Designing an antibody against ferrous iron transport protein A

An arginine, long and positively charged, sits on a helix at this site on ferrous iron transport protein A from an Actinomycetota bacterium. Its neighbours include histidines, leucines and a glycine-rich loop. Every structure and binding outcome here comes from prediction rather than measurement.

Target: MDLSGTVKNTEEIEEKTVNPGDNKNISAHDTDKHENLKIIIPLAHTKQGKKYRIENINGGHCMNLRLNSLGIVPGDIVKVIYQGYGGPMTLAVKGAKIALGRGIAHKIEVSEQNF

Starting antibody Fv: VH: QVQLVQSGAEVKKPGSSVKVSCKASGYSFNRHDMHWVRQAPGQGLEWIGYILILNGEAEYNQNFKDKATITADESTNTAYMELSSLRSEDTAFYFCARLELPDDYWGQGTTVTVSS VL: DIQLTQSPSSLSASVGDRVTMSCKSSQSLILPYFGINLLAWYQQKPGKAPKLLIYWGDSLESGVPSRFSGSGSGTDFTLTISSLQPEDIATYYCHQDYSYDTFGGGTKLEIK

This is the structural model for those sequences.
């Protein structure tokens, strides 16, 4: 591996990650749009024992490639095995356990999975 | 454009308490953690703890569990650290910081002086 | 608790010298499967907040002069300044965030 991500990807300021739809305009034909609203949080803030969908990864090229090779890919489901907030968290990804440090866990955005 | 602006210097008597504030701007406050670090005069950096803003849960250095209380107010984008039962050895510079390496941002520091 | 031991505690050198300083960790700081070290180096000048120089053991922070470099892995780490400049007078701290956070005791760098 000959290149780490030396360019710092400053976290983009996202003032809103959820855009509530027009509740008064809901009809039977269009309700699916409202049901797609998601609460997106950093993986570092997740709860132990719950499942999450990976929504985005902001770790830089080399880190993203390593995460992808371990099964941490946008769209995939992970389970939080251990979350103590004092150090690395542990995920179950496709049957394997993976440890992630807090800084890396902040680069991964997730949404709560409805089981 | 991330800024962390801390409250001003405090002079306190032994046995009292102090609450230092850290107002954040330029980012989504509840998407990040806030750390507190102290530095006694002529000494090194000592991590006190942090708070997960979204959850309101704080984690502490064992040495500070009975000394410091870290909180946050999302409505004002402000984190707080309260020190109780102040002693002269609590005299120090206190920093708030966002330490999600490689991203890091520091406040300007707040001097707390404990003297008789 | 992970302890970080820095040496020397103080160091005196001339402008243009190559300067090295050490940080030793009581436990390995390598994340399994990634191979990165959760070790950082900070520069602090009197009355100022610390400034990040190196993260993940050997990655140079944006805007930091290329004369600074980090090396080492696991438990033994080195910060190197290849050609000391007058503005490098500072105290240097290592930091780990593998388990909670810990700073080393610092290395104070002075110019002869």
């Amino acid at each position: 591996m000959d290149l780490s991500g030396t360019v710092k990807n400053t976290e983009e300021i996202e003032e809103k990650t959820v855009n509530p739809g027009d509740n008064k305009n809901i009809s039977a034909h269009d309700t699916d749009k409202h049901e797609n609203l998601k609460i997106i949080i950093p993986l570092a803030h997740t709860k132990q024992g719950k499942k999450y969908r990976i929504e985005n990864i902001n770790g830089g090229h080399c880190m993203n490639l390593r995460l992808n090779s371990l099964g941490i890919v946008p769209g995939d489901i992970v389970k939080v095995i251990y979350q103590g907030y004092g150090g690395p968290m542990t995920l179950a990804v496709k049957g394997a356990k993976i440890a992630l440090g807090r800084g890396i866990a902040h680069k991964i955005e997730v949404s709560e999975q409805n089981f | 454009q991330v800024q962390l602006v801390q409250s001003g210097a405090e002079v306190k008597k032994p046995g009292s308490s102090v609450k230092v504030s850290c107002k954040a701007s330029g980012y989504s406050f509840n998407r990040h953690d806030m750390h507190w670090v102290r530095q006694a005069p002529g000494q090194g950096l000592e991590w006190i703890g942090y708070i997960l803003i979204l959850n309101g849960e704080a984690e502490y250095n064992q040495n500070f569990k009975d000394k410091a209380t870290i909180t946050a107010d999302e409505s004002t984008n402000t984190a707080y650290m309260e020190l109780s039962s102040l002693r002269s050895e609590d005299t120090a510079f206190y920093f708030c910081a966002r330490l999600e390496l490689p991203d890091d941002y520091w406040g300007q520091g707040t001097t707390v002086t404990v003297s008789s | 608790d992970i302890q970080l031991t820095q040496s020397p505690s103080s160091l005196s050198a001339s402008v243009g010298d190559r300067v090295t300083m050490s940080c030793k960790s009581s436990q390995s700081l390598i994340l399994p499967y990634f191979g990165i070290n959760l070790l950082a180096w900070y520069q602090q000048k009197p009355g100022k907040a610390p400034k990040l120089l190196i993260y993940w053991g050997d990655s140079l922070e944006s805007g930091v002069p290329s004369r600074f470099s980090g090396s080492g892995s696991g438990t033994d780490f080195t910060l190197t300044i290849s050609s000391l400049q007058p503005e490098d007078i500072a105290t240097y701290y290592c930091h780990q965030d593998y388990s909670y956070d810990t700073f080393g005791g610092g290395t104070k760098l002075e110019i002869k």

Numbering runs sequentially along each chain. Antibody residues are marked heavy or light, and all others belong to the target. Each variant is built on, and compared with, the current lead.

What follows from L to P at heavy position 52, Y to Q at light 33 and S to Y at light 99? Result: probably stronger engagement, so this becomes the current lead. Light Q33 rests against L70 and I98 and hydrogen-bonds to the K97 backbone, where tyrosine made only glancing contact. Light Y99 covers G86 and G87, and the heavy L99 backbone bonds to R102. These gains may outweigh the packing that heavy 52 gives up on H45 and Y85.

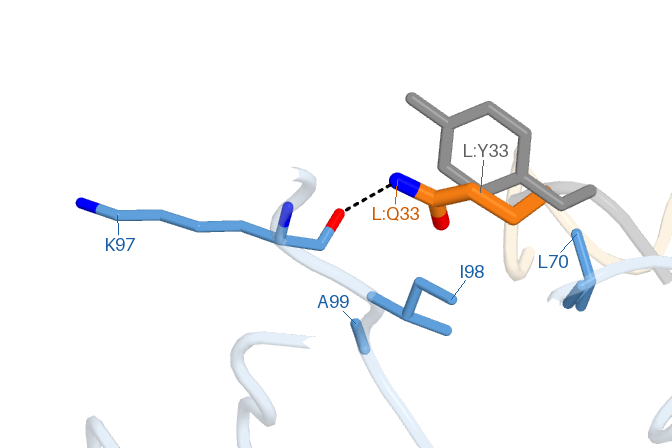
Y to Q at light 33 near target L70, K97, I98 and A99, with the old side chain gray, the new one orange and the target blue. Here and below, any dashes link polar atoms that lie close in one sampled model; a bond that most other predictions lack is treated as absent in the text.

What happens with L to V at both heavy position 54 and light position 31? Result: predicted binding decreases sharply. Heavy V54 keeps H45 but loses I41, while light V31 trades L100 for I104. Valine may be too short, though either edit could be responsible.

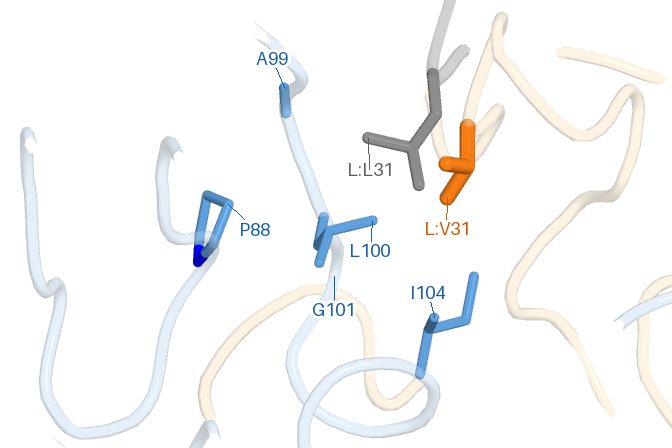
L to V at light 31 near target P88, L100 and I104.

Does H to Q at heavy position 32 damage binding? Result: it does; modelled binding suffers. Both side chains only graze H45 and H106. The antibody repositions and heavy E100 gains a salt bridge to R102, so the contacts leave the decline unexplained.

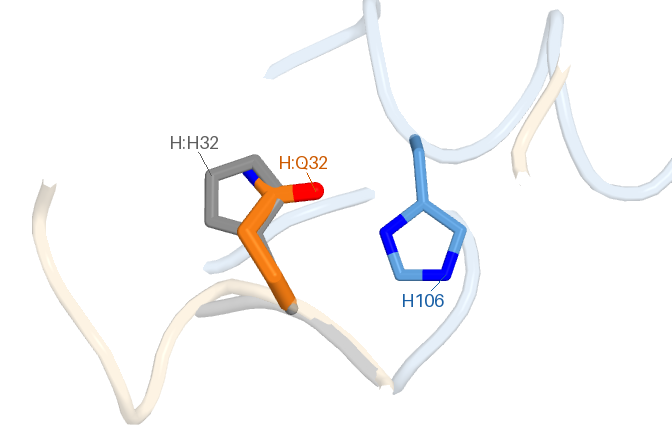
H to Q at heavy 32 near target H106, with the old binder overlaid on the new pose.

How is binding affected by D to S at heavy position 33? Result: negatively, the prediction says. The aspartate hydrogen-bonds to H45 and H106, which serine hardly reaches. Heavy E100 picks up a bond to H106, but that apparently cannot replace a carboxylate bridging the histidines.

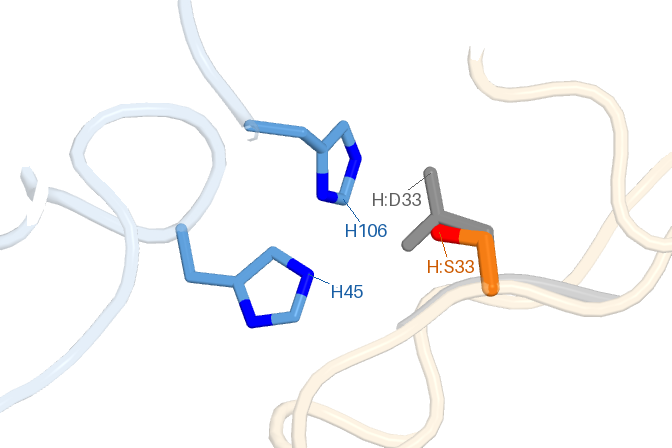
D to S at heavy 33 near target H45 and H106, with the old binder overlaid.

Is binding diminished by R to L at heavy position 31? Result: yes, it is predicted to weaken. Leucine keeps the contact with P42 but loses arginine's hydrogen bond to the I40 backbone and its salt bridge to E109. The charged tip seems to matter.

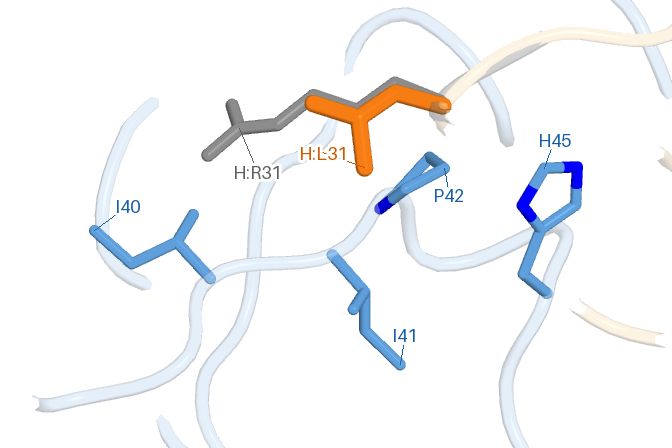
R to L at heavy 31 near target I40, P42 and H45, with the old binder overlaid.

Would binding stay the same with P to A at heavy position 52 and L to F at light 38? Result: no, it is expected to fall steeply. Heavy 52 still only brushes H45, while light F38 presses against G101 and I104. Heavy L99 loses its bond to R102, and light Q33 leaves L70. The ring may crowd the interface, or the loop may miss proline's rigidity.

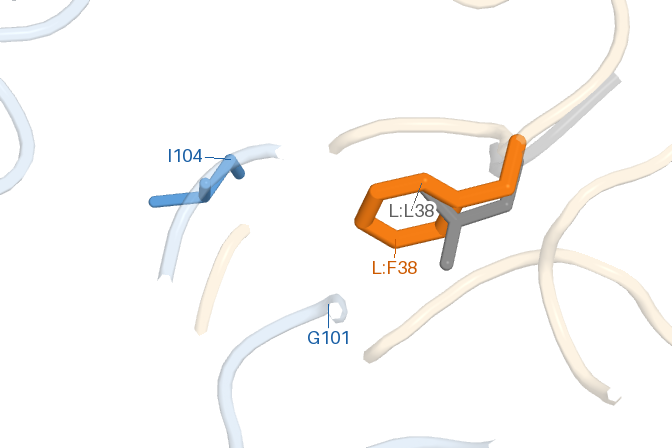
L to F at light 38 near target G101 and I104.

What does Q to F at light position 33 do to engagement? Result: it probably weakens it. The phenylalanine's backbone bonds to R66, but glutamine's contacts with L70, I98 and the K97 backbone disappear. Since the original tyrosine also made little contact, a slender polar side chain seems a better fit than a ring.

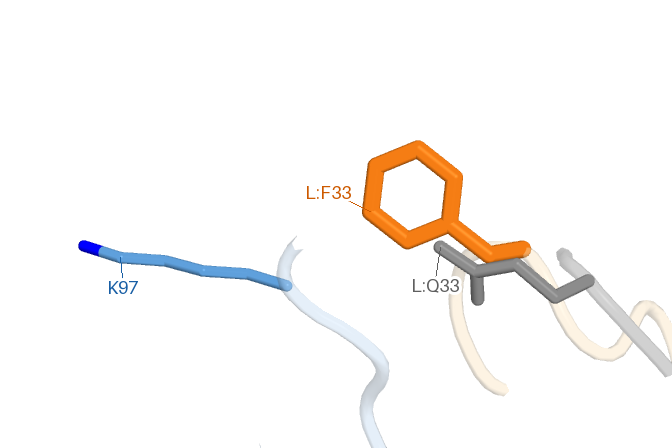
Q to F at light 33 near target K97, with the old binder overlaid.

What happens with S to T at heavy position 28 and L to I at heavy 54? Result: predicted binding increases, and both edits join the current lead. Heavy 28 has no lasting target contact either way, and heavy I54 keeps H45 while releasing I41. The pose adjusts and heavy R98 pairs with E11. Neither edit can claim the credit, but touching I41 looks dispensable.

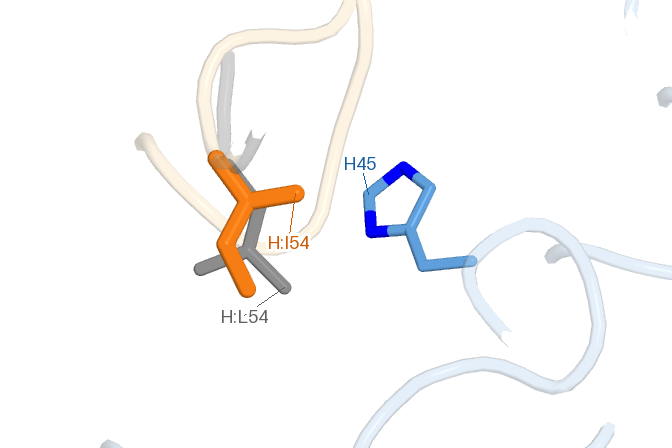
L to I at heavy 54 near target H45, with the old binder overlaid.

Does L to D at heavy position 101 damage binding? Result: it does; computed binding suffers badly. Leucine lies lightly against G103 and I104, whereas the aspartate bonds to K107 through its backbone. Other polar contacts form, but the links from heavy R98 to E11 and heavy L99 to R102 break. A charge may be costly beside this nonpolar surface.

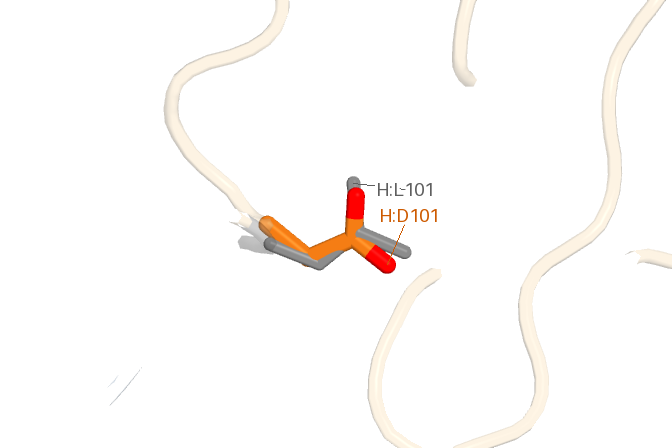
L to D at heavy 101, with no target residue close enough to draw.

How is binding affected by F to L at light position 34? Result: positively in the model, making this the current lead. Leucine retains L67, L70, L100 and the backbone bond to R66, and exchanges packing against R66 and I104 for M63. As the antibody resettles, light I36 also meets M63 and the heavy E100 backbone bonds to K107, though heavy R98 releases E11. A smaller, flexible side chain may nestle better in this greasy patch.

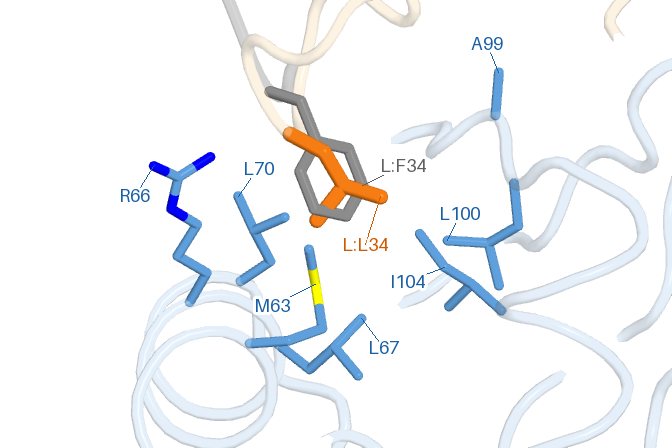
F to L at light 34 among target M63, R66, L67, L70 and L100.

Is binding diminished by W to Y at light position 56 and D to K at light 101? Result: yes, the prediction is weaker. Light Y56 keeps M63 but loses I104, and light 101 forfeits its salt bridge to R102. Putting a positive charge near that arginine is a plausible cost, though the smaller ring may contribute.

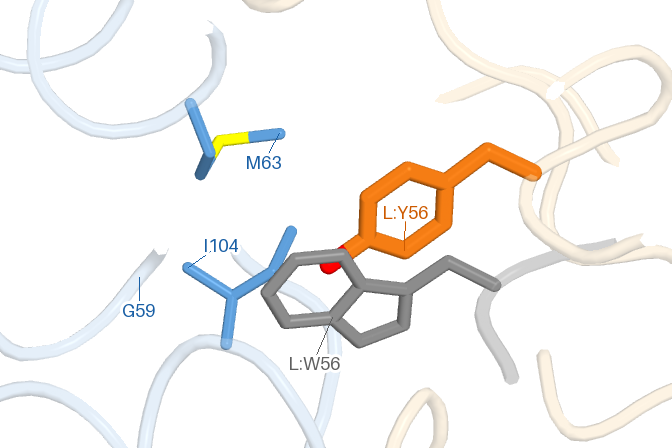
W to Y at light 56 near target G59, M63 and I104.

Would binding hold with I to L at heavy position 54, D to N at light 97 and Y to S at light 99? Result: no, it is predicted to drop sharply. Heavy L54 regains I41, but light N97 loses a faint contact with R102 and light S99 scarcely covers G86. The pose moves, breaking the backbone bonds from heavy L99 and heavy E100 to R102 and K107. A new salt bridge from heavy D33 to R102 apparently does not compensate.

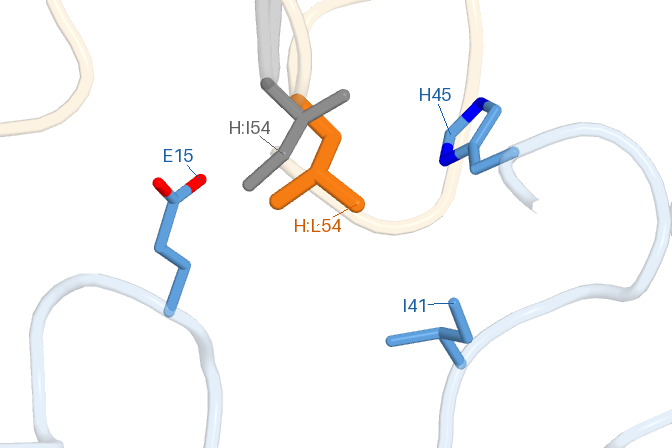
I to L at heavy 54 near target E15, I41 and H45.

What follows from P to A at heavy position 102 and G to S at light 35? Result: probably much weaker engagement. Before and after, heavy 102 only skims K107 and light 35 only skims R66. Yet the backbone bonds to R102 and K107 go, as does the one light Q33 now makes to A99. Proline and glycine have unusual backbone preferences, so altered loop shape is a reasonable suspect.

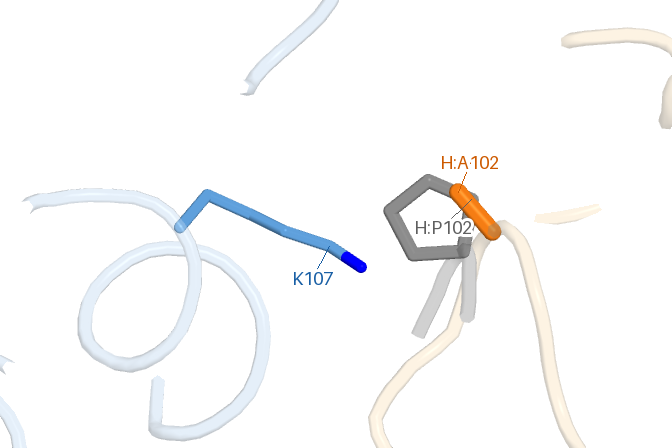
P to A at heavy 102 near target K107, with the old binder overlaid.

What happens with D to S at heavy position 33, N to D at heavy 55 and D to S at light 101? Result: modelled binding decreases greatly. Heavy 33 loses its bonds to H45 and H106, light 101 loses R102, and heavy 55 remains at the fringe of Y85. The heavy 33 edit is unfavorable alone, and removing another acid may compound it.

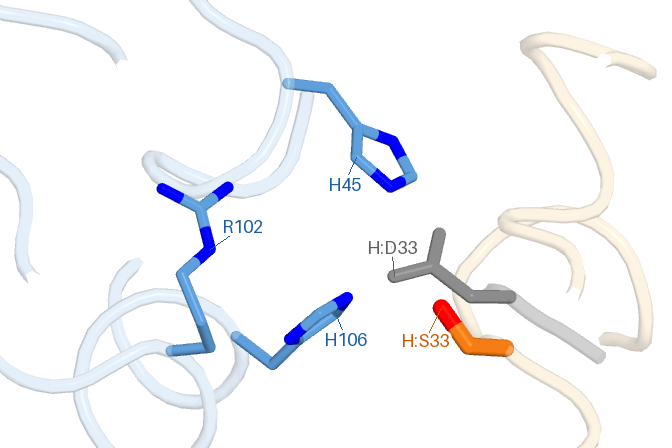
D to S at heavy 33 near target H45, R102 and H106.

Do Y to T at heavy position 27 and Y to N at heavy 105 damage binding? Result: they don't; predicted binding is about the same, and the current lead stays. Neither position holds the target before or after, which may explain the tolerance despite a shifted pose.

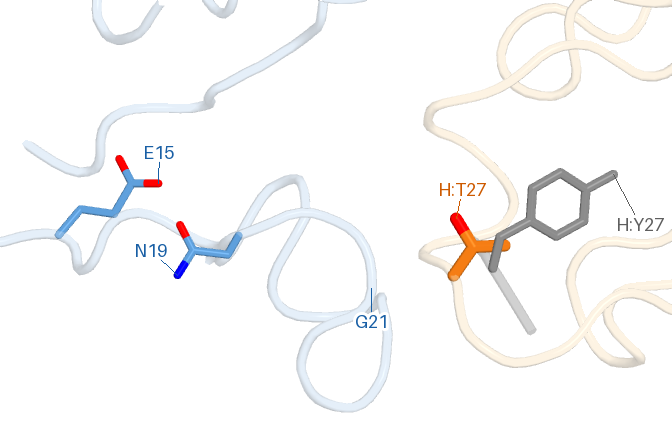
Y to T at heavy 27 near target E15, N19 and G21.

How is binding affected by N to Y at heavy position 55, E to T at heavy 100 and W to M at light 56? Result: very negatively, by prediction. Heavy Y55 gains packing against Y85 and a bond to the H45 backbone, and light M56 keeps M63 and I104. Heavy T100 touches G103 and H106 but loses the backbone bond to K107. Light Q33 and light L34 slip off L70 and M63 respectively, and these losses may outweigh the gains.

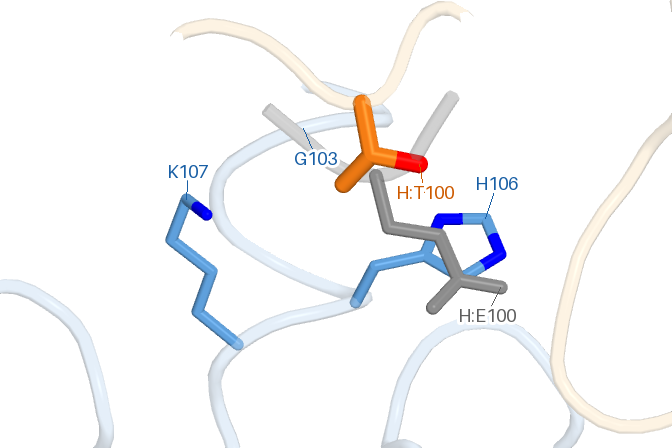
E to T at heavy 100 near target G103, H106 and K107.

The best design overall is the lead reached with F to L at light 34. It also carries heavy T28, P52 and I54 and light Q33 and Y99. It is predicted to bind far better than the start, with a confidently modelled interface.

Final design: VH: QVQLVQSGAEVKKPGSSVKVSCKASGYTFNRHDMHWVRQAPGQGLEWIGYIPIINGEAEYNQNFKDKATITADESTNTAYMELSSLRSEDTAFYFCARLELPDDYWGQGTTVTVSS VL: DIQLTQSPSSLSASVGDRVTMSCKSSQSLILPQLGINLLAWYQQKPGKAPKLLIYWGDSLESGVPSRFSGSGSGTDFTLTISSLQPEDIATYYCHQDYYYDTFGGGTKLEIK

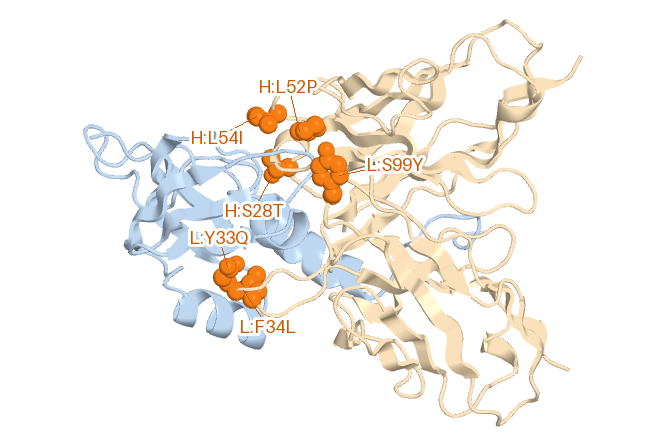
The final complex, with the target pale blue, the binder pale orange and changed side chains as orange spheres.

For this target, the predictions favor an aspartate at heavy 33 between H45 and H106, and an arginine at heavy 31 reaching E109. They prefer leucine at light 34 against M63, L67, L70 and L100, with glutamine beside it at light 33 bonding to the target backbone. Evidence from combined edits also supports an acid at light 101 facing R102, tryptophan at light 56 over M63 and I104, and tyrosine at light 99 against G86.

The predictions disfavor a charge at heavy 101, a ring at light 33, glutamine at heavy 32 and, less certainly, changes to the loop prolines and glycine. Weaker variants often lose the heavy chain's backbone bonds to R102 and K107, so preserving those looks more useful than simply adding contacts.